User: Which surface of bacterial replication initiator protein A does this nanobody cover?

Target: GLERALYRIARKHAGMQRGGWTCRVEVLRDKTGSDAQPKEFNRMLRRVIEADQHPDYAMGLTETTDKSPAVLFRLRGEAEALALAERMRAEEERRARFDAERKRAEEVDAHMDRLAGRS

Starting nanobody: QVQLVESGGGLVQPGGSLRLSCAASGFSINTMVMGWFRQDPGKEREFVAALRGIDSRTAYADSVKGRFTISRDNAKNTLYLQMNNPKPEDTAVYYCARSMLLINMADPSTYDYWGQGTQVTVSS

A model of the two together, with the target as the first chain:
Amino acid sequence: GLERALYRIARKHAGMQRGGWTCRVEVLRDKTGSDAQPKEFNRMLRRVIEADQHPDYAMGLTETTDKSPAVLFRLRGEAEALALAERMRAEEERRARFDAERKRAEEVDAHMDRLAGRS
Amino acid sequence: QVQLVESGGGLVQPGGSLRLSCAASGFSINTMVMGWFRQDPGKEREFVAALRGIDSRTAYADSVKGRFTISRDNAKNTLYLQMNNPKPEDTAVYYCARSMLLINMADPSTYDYWGQGTQVTVSS
């Protein structure tokens, strides 16, 4: 549900960034793929923030400098941050290996196309 | 159920000290703005101090800066107000309050839950 989607967004964008990461509510609605109306999305978002059940990130309601509603995502304490850092490094290494293999496959395909005179 | 319970009020002499506590239940103070307000009879509630749980940023009314300190204990889900060098004009009922909004911390209209209050009396 929404809580899991917010967690994925927090991991992707805030990562281990000290000071946190701020994202406009309308952008979060798009990133989560929610088809709820804005008022309903805001109500659900407030409930998730109040529950404060996210293991690694805390969330708070704020505004951007242009007065647009936003959420601040911030890593919980230092010990939790270290454990999360370890998990994220492992995931990034796995993703980097996958991306490198895709890129290598694409380079091979492009090379084969050049040899065959296709382009 | 959200509850805020203040304690620690009482009589204090000018120049002494007093520590107020606010035990929160039904939510985590880590993601909220927690505030202290005070009210004299016949007057509107006055902002005293606030703390943003997510990053521990604080705000103080000019009248208490340097004398009062807001703090928290996350393990106990409890907010504190340390009142040093109190003056007779600090006499009031002190209220603990919660807000979900990280800005406008001095504005009482942003706070959605309030405690019952605790009386602080500074002898003249």

Model: It covers the target's helical residues R46, I49 and E50, loop residue D52, and strands carrying A58 through E63, L72 and R74. Numbering runs sequentially along each chain, without an antibody scheme. All structures and binding effects here are computed, and none is measured.

User: Which way does affinity move with the binder replacements S28N/L101F?

Model: Downward, by prediction, so the starting design remains the current lead. In CDR1, S28 hydrogen-bonds to target D52, which asparagine only grazes. In CDR3, either residue at 101 rests against target L61. The lost bond may explain the decline, though neither replacement is isolated.

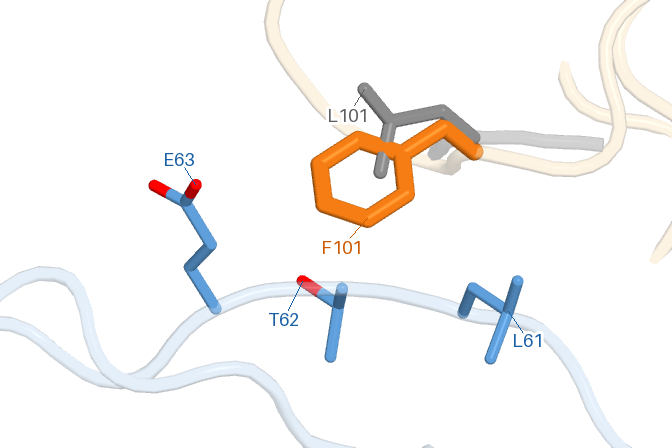
L101F beside target L61, T62 and E63, with the old side chain gray, the new one orange and target residues blue. In every panel, a dashed line is a polar contact in that particular model; the discussion ignores those that don't recur across predictions.

User: How does R57V compare with the current lead?

Model: It is predicted to bind better and becomes the lead. Neither side chain at this CDR2 position keeps contact with the target. The pose shifts, but the contacts do not explain the gain.

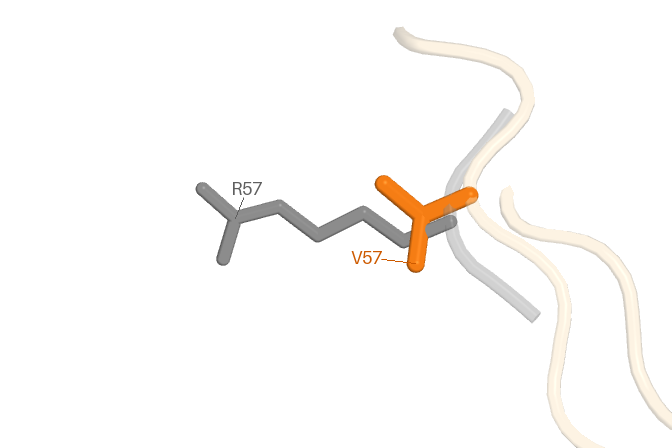
R57V, with no target residue close enough to draw.

User: Does D55Q/I103P strengthen binding?

Model: No, predicted binding is far weaker, and the variant is dropped. In the lead, binder D55 lies against target R74, and I103 against target E63. The variant cannot be placed reliably. Proline might distort CDR3, but its effect is inseparable from that of D55Q.

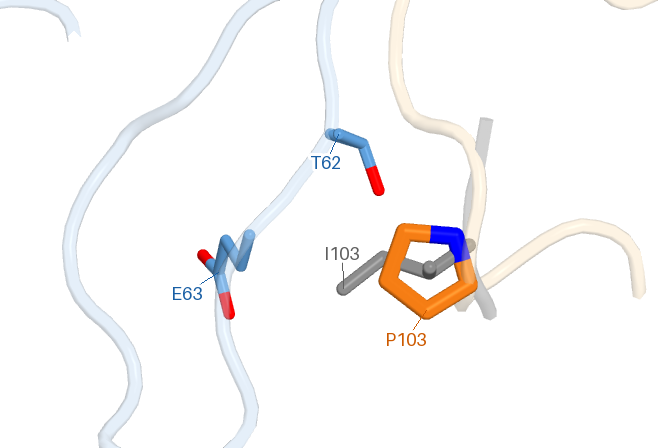
I103P overlaid on the earlier pose, near target T62 and E63.

User: Where does G26S/S28R/N30D take affinity?

Model: Predicted affinity stays about level, so the lead stands. Binder position 26 loses a faint contact with target E50. R28 gives up the hydrogen bond to target D52 and approaches the target's similarly charged R76. D30 forms a salt bridge with R76 but sits near negative D52, to which binder T31 gains a hydrogen bond. These gains and losses may cancel.

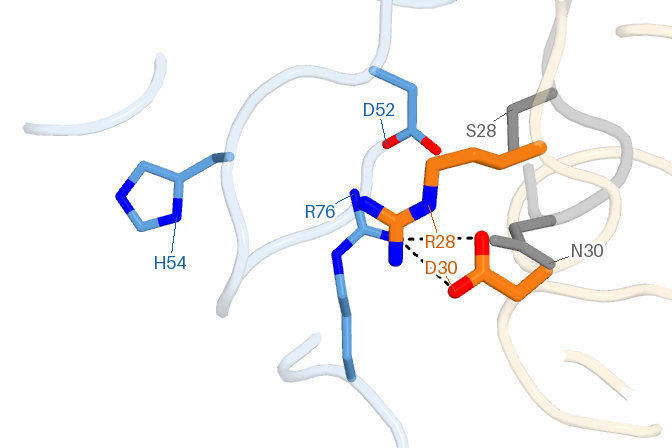
S28R and N30D with target D52, H54 and R76.

User: How does F27N/T31R/M100Y measure up?

Model: It falls far short in predicted affinity and is set aside. In the lead, F27 brushes target E50, T31 hydrogen-bonds to the target's I49 backbone, and M100 nestles among target R46, I49, E50 and L61. Bulkier residues at 31 and 100 may not fit, although the variant has no dependable pose to show this.

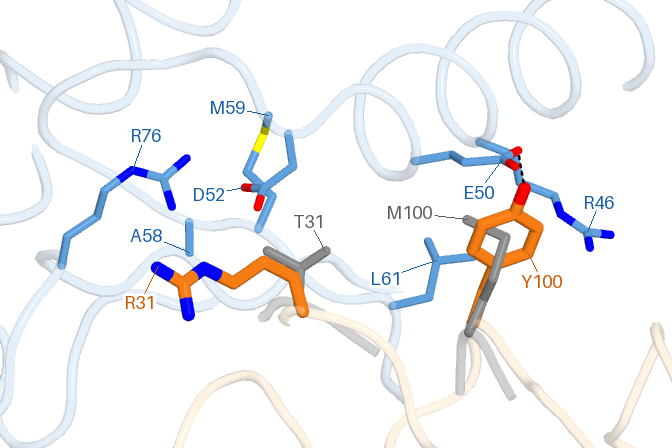
T31R and M100Y with target residues including R46, E50, D52 and L61.

User: Does I54Y/L101P/L102I tighten binding?

Model: No, modelled binding weakens greatly, and the lead is kept. Binder I54 contacts target A58, M59, L72 and R74, while L101 and L102 lie along the target strand, L102 making a backbone hydrogen bond with L61. The variant's placement is uncertain. Proline could disturb that pairing, or tyrosine could crowd the neighbouring patch.

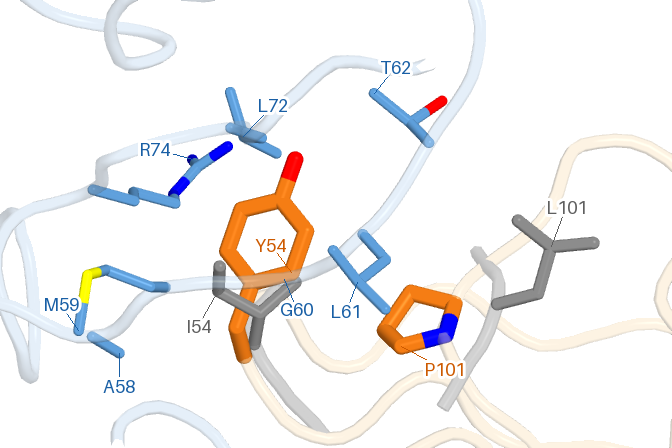
I54Y and L101P overlaid on the earlier pose, beside target A58 through T62, L72 and R74.

User: In which direction does S56G/P108E/T110E move affinity?

Model: Upward, as computed, and all three replacements carry forward. None of these positions steadily touches the target before or after. Elsewhere, binder S28 gains a backbone hydrogen bond with target E50, while T31 and L101 lose contact with target A58 and L61, respectively. The benefit seems indirect, and its source is unclear.

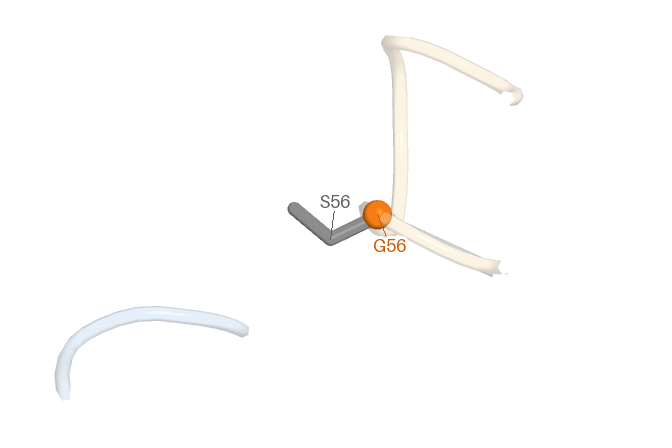
S56G, with no target residue within drawing range.

User: How does M100Y/L101Y fare against the current lead?

Model: Its predicted affinity is far lower, so it is discarded. Y100 hydrogen-bonds to target E50 but loses methionine's contacts with I49 and L61. Binder position 101 trades target T62 for L61. The pose shifts, and despite some new CDR2 contacts, binder F27 and S28 lose their hold on target E50. Flexible methionine plausibly reaches nonpolar surface that a rigid ring cannot, though L101Y may contribute.

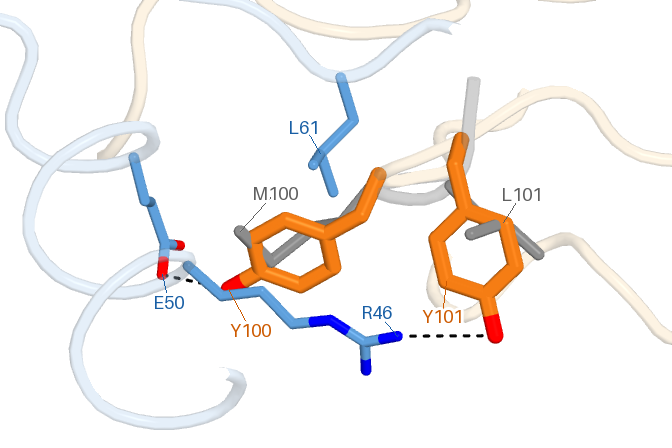
M100Y and L101Y with target R46, E50 and L61, the old binder overlaid on the new pose.

User: Is binding stronger with I103K?

Model: No, it is expected to stay about the same, and the lead keeps I103. Isoleucine rests on target E63, whereas lysine only skims T62 and E63, forming no salt bridge. Binder L101 picks up contact with E63, perhaps compensating.

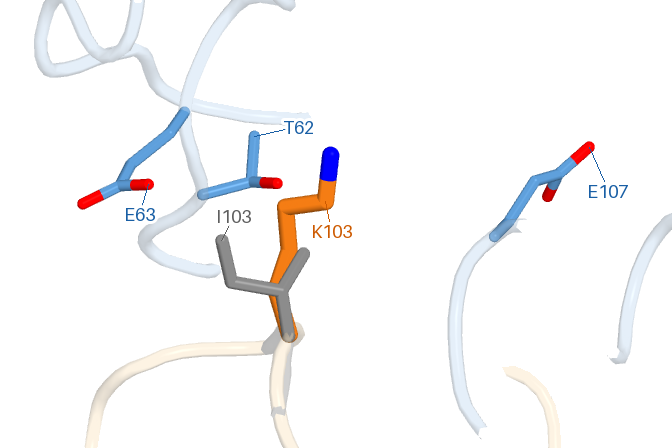
I103K with target T62, E63 and E107, the old binder overlaid on the new pose.

User: What happens to affinity with L101V/L102M/I103A?

Model: It drops sharply in the prediction, leaving the lead unchanged. V101 only grazes the target, where leucine lay against T62. M102 keeps the backbone bond to target L61 but exchanges L72 for T62, and A103 still meets target E63. Binder S28 loses its backbone bond to target E50. A poorer CDR3 fit is plausible, but no single replacement can be blamed.

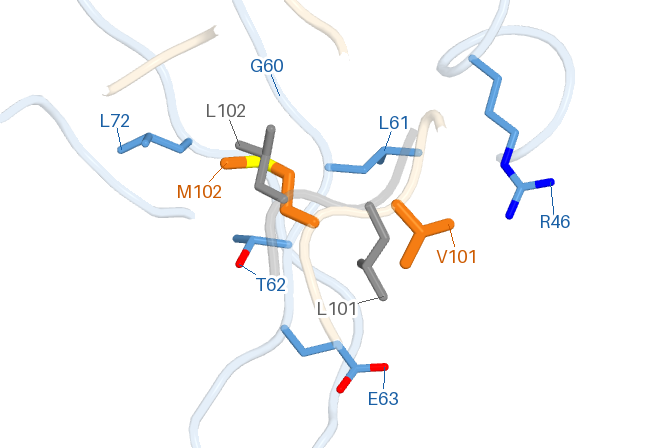
L102M and L101V with target R46, G60 through E63, and L72.

User: How does S28Y/T31E/D55N compare?

Model: It trails the lead badly in predicted binding and is not kept. The lead's S28 and T31 hydrogen-bond with the target around I49, E50 and D52, while D55 hardly reaches target R74. No trustworthy pose emerges for the variant. Tyrosine may be too large here, and glutamate may repel target D52.

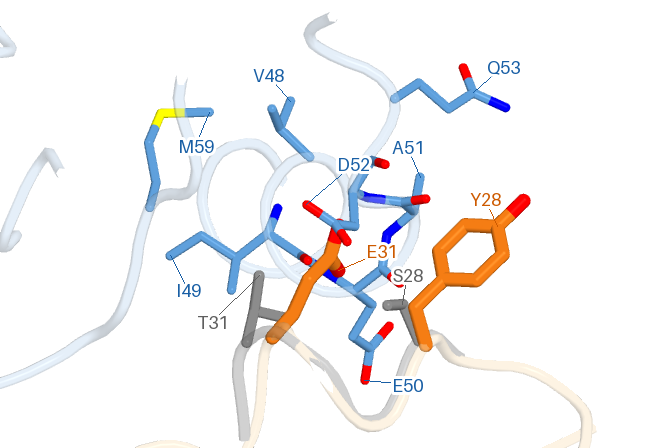
T31E and S28Y overlaid on the earlier pose, near target I49, E50, D52 and M59.

User: Does M32V/I54L strengthen binding?

Model: Yes, predicted binding improves, making this the current lead. V32 loses methionine's contacts with target I49 and E50, and L54 keeps target A58, M59 and L72 but leaves R74. Binder L101 regains target L61, L102 loses target L72, and R98 nears the target's positive R46. Leucine may suit its nonpolar patch better, but these mixed changes do not clearly explain the gain.

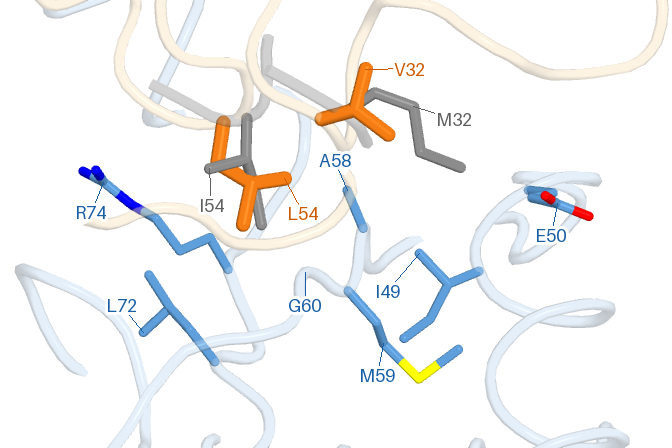
I54L and M32V with target residues including I49, E50, A58, M59 and L72.

User: Which way does L101R shift affinity?

Model: Hardly at all, by prediction, so leucine stays. Arginine replaces packing against target L61 and T62 with a salt bridge to E63, apparently an even trade.

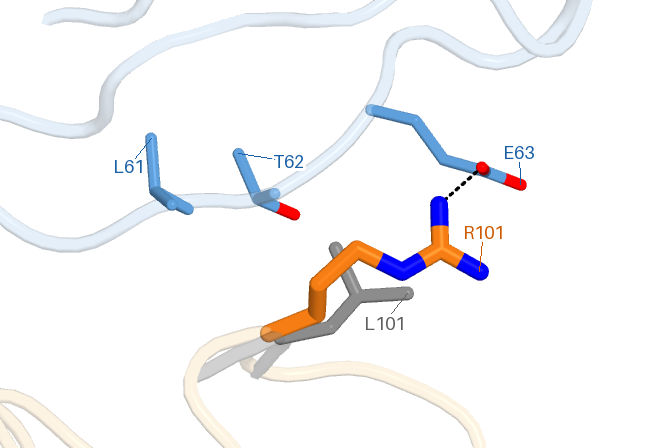
L101R beside target L61, T62 and E63.

User: How does T31S stand against the lead?

Model: It closely matches in computed affinity, and the lead retains threonine. Both residues hydrogen-bond to the target's I49 backbone. Serine loses contact with target M59 but touches I49 and bonds to D52, suggesting that the hydroxyl matters more than the methyl group.

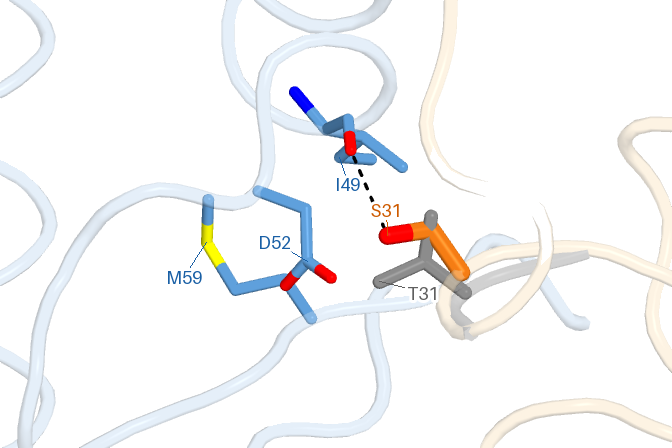
T31S with target I49, D52 and M59, the old binder overlaid on the new pose.

User: Does L54V/M100E improve binding?

Model: No, predicted binding is much weaker, and the lead holds. The variant has no reliable pose. Valine may be too short for leucine's contacts with target A58, M59 and L72, while glutamate would put negative charge in methionine's place beside target I49, L61 and acidic E50.

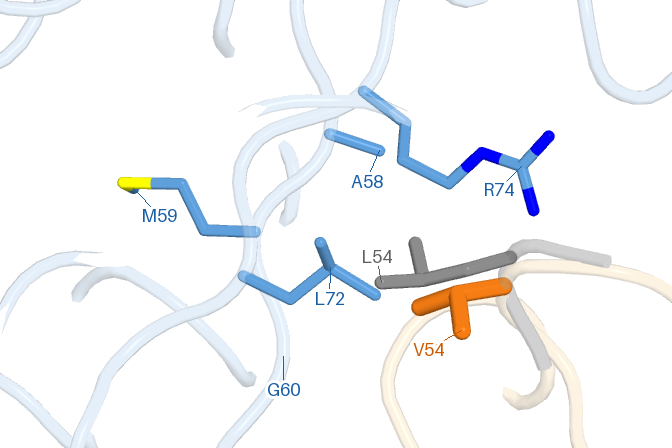
L54V overlaid on the earlier pose, near target A58, M59 and L72.

User: Where does affinity go with L54V/R98P/L102R?

Model: Steeply downward, as modelled, so the lead is unchanged. The variant's contacts are uncertain. Besides shortening binder residue 54, it removes the arginine that forms a salt bridge with target E50 and introduces charge where L102 meets target G60 and L61. Any of these could hurt.

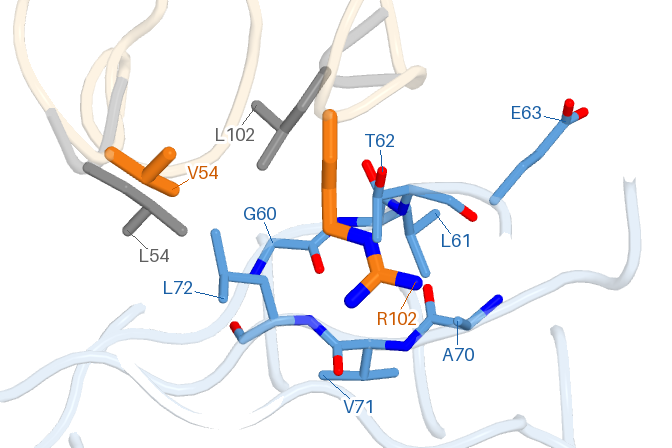
L54V and L102R overlaid on the earlier pose, near target G60 through E63 and L72.

User: Which design is best overall?

Model: The one carrying M32V/I54L/S56G/R57V/P108E/T110E. It is predicted to bind far better than the start, with a confidently modelled interface.

Its sequence: QVQLVESGGGLVQPGGSLRLSCAASGFSINTVVMGWFRQDPGKEREFVAALRGLDGVTAYADSVKGRFTISRDNAKNTLYLQMNNPKPEDTAVYYCARSMLLINMADESEYDYWGQGTQVTVSS

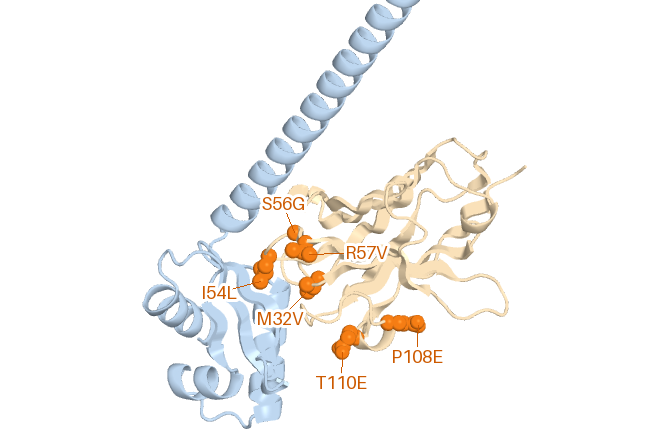
The final complex, with the target pale blue, the binder pale orange and side chains that differ from the start as orange spheres.

User: What does this target want from a binder?

Model: The predictions favor small polar CDR1 residues facing target D52 and the backbone of I49 and E50: serine at 28, and threonine or serine at 31. They favor aliphatic side chains on the adjoining surface, with binder L54 against target A58, M59 and L72, M100 reaching target I49 and L61, and L102 pairing its backbone with target L61. Binder R98 and D112 add salt bridges to target E50 and R46, respectively. Binder position 101 tolerates arginine and 103 lysine, without predicted gain, and residues outside the contact surface can help, as V57 does.

The predicted losses all come from combined replacements, so the cautions are tentative: avoid bulky residues at binder positions 28 and 31, tyrosine or valine at 54, tyrosine or glutamate at 100, charge at 102, and proline in the contacting stretch of CDR3.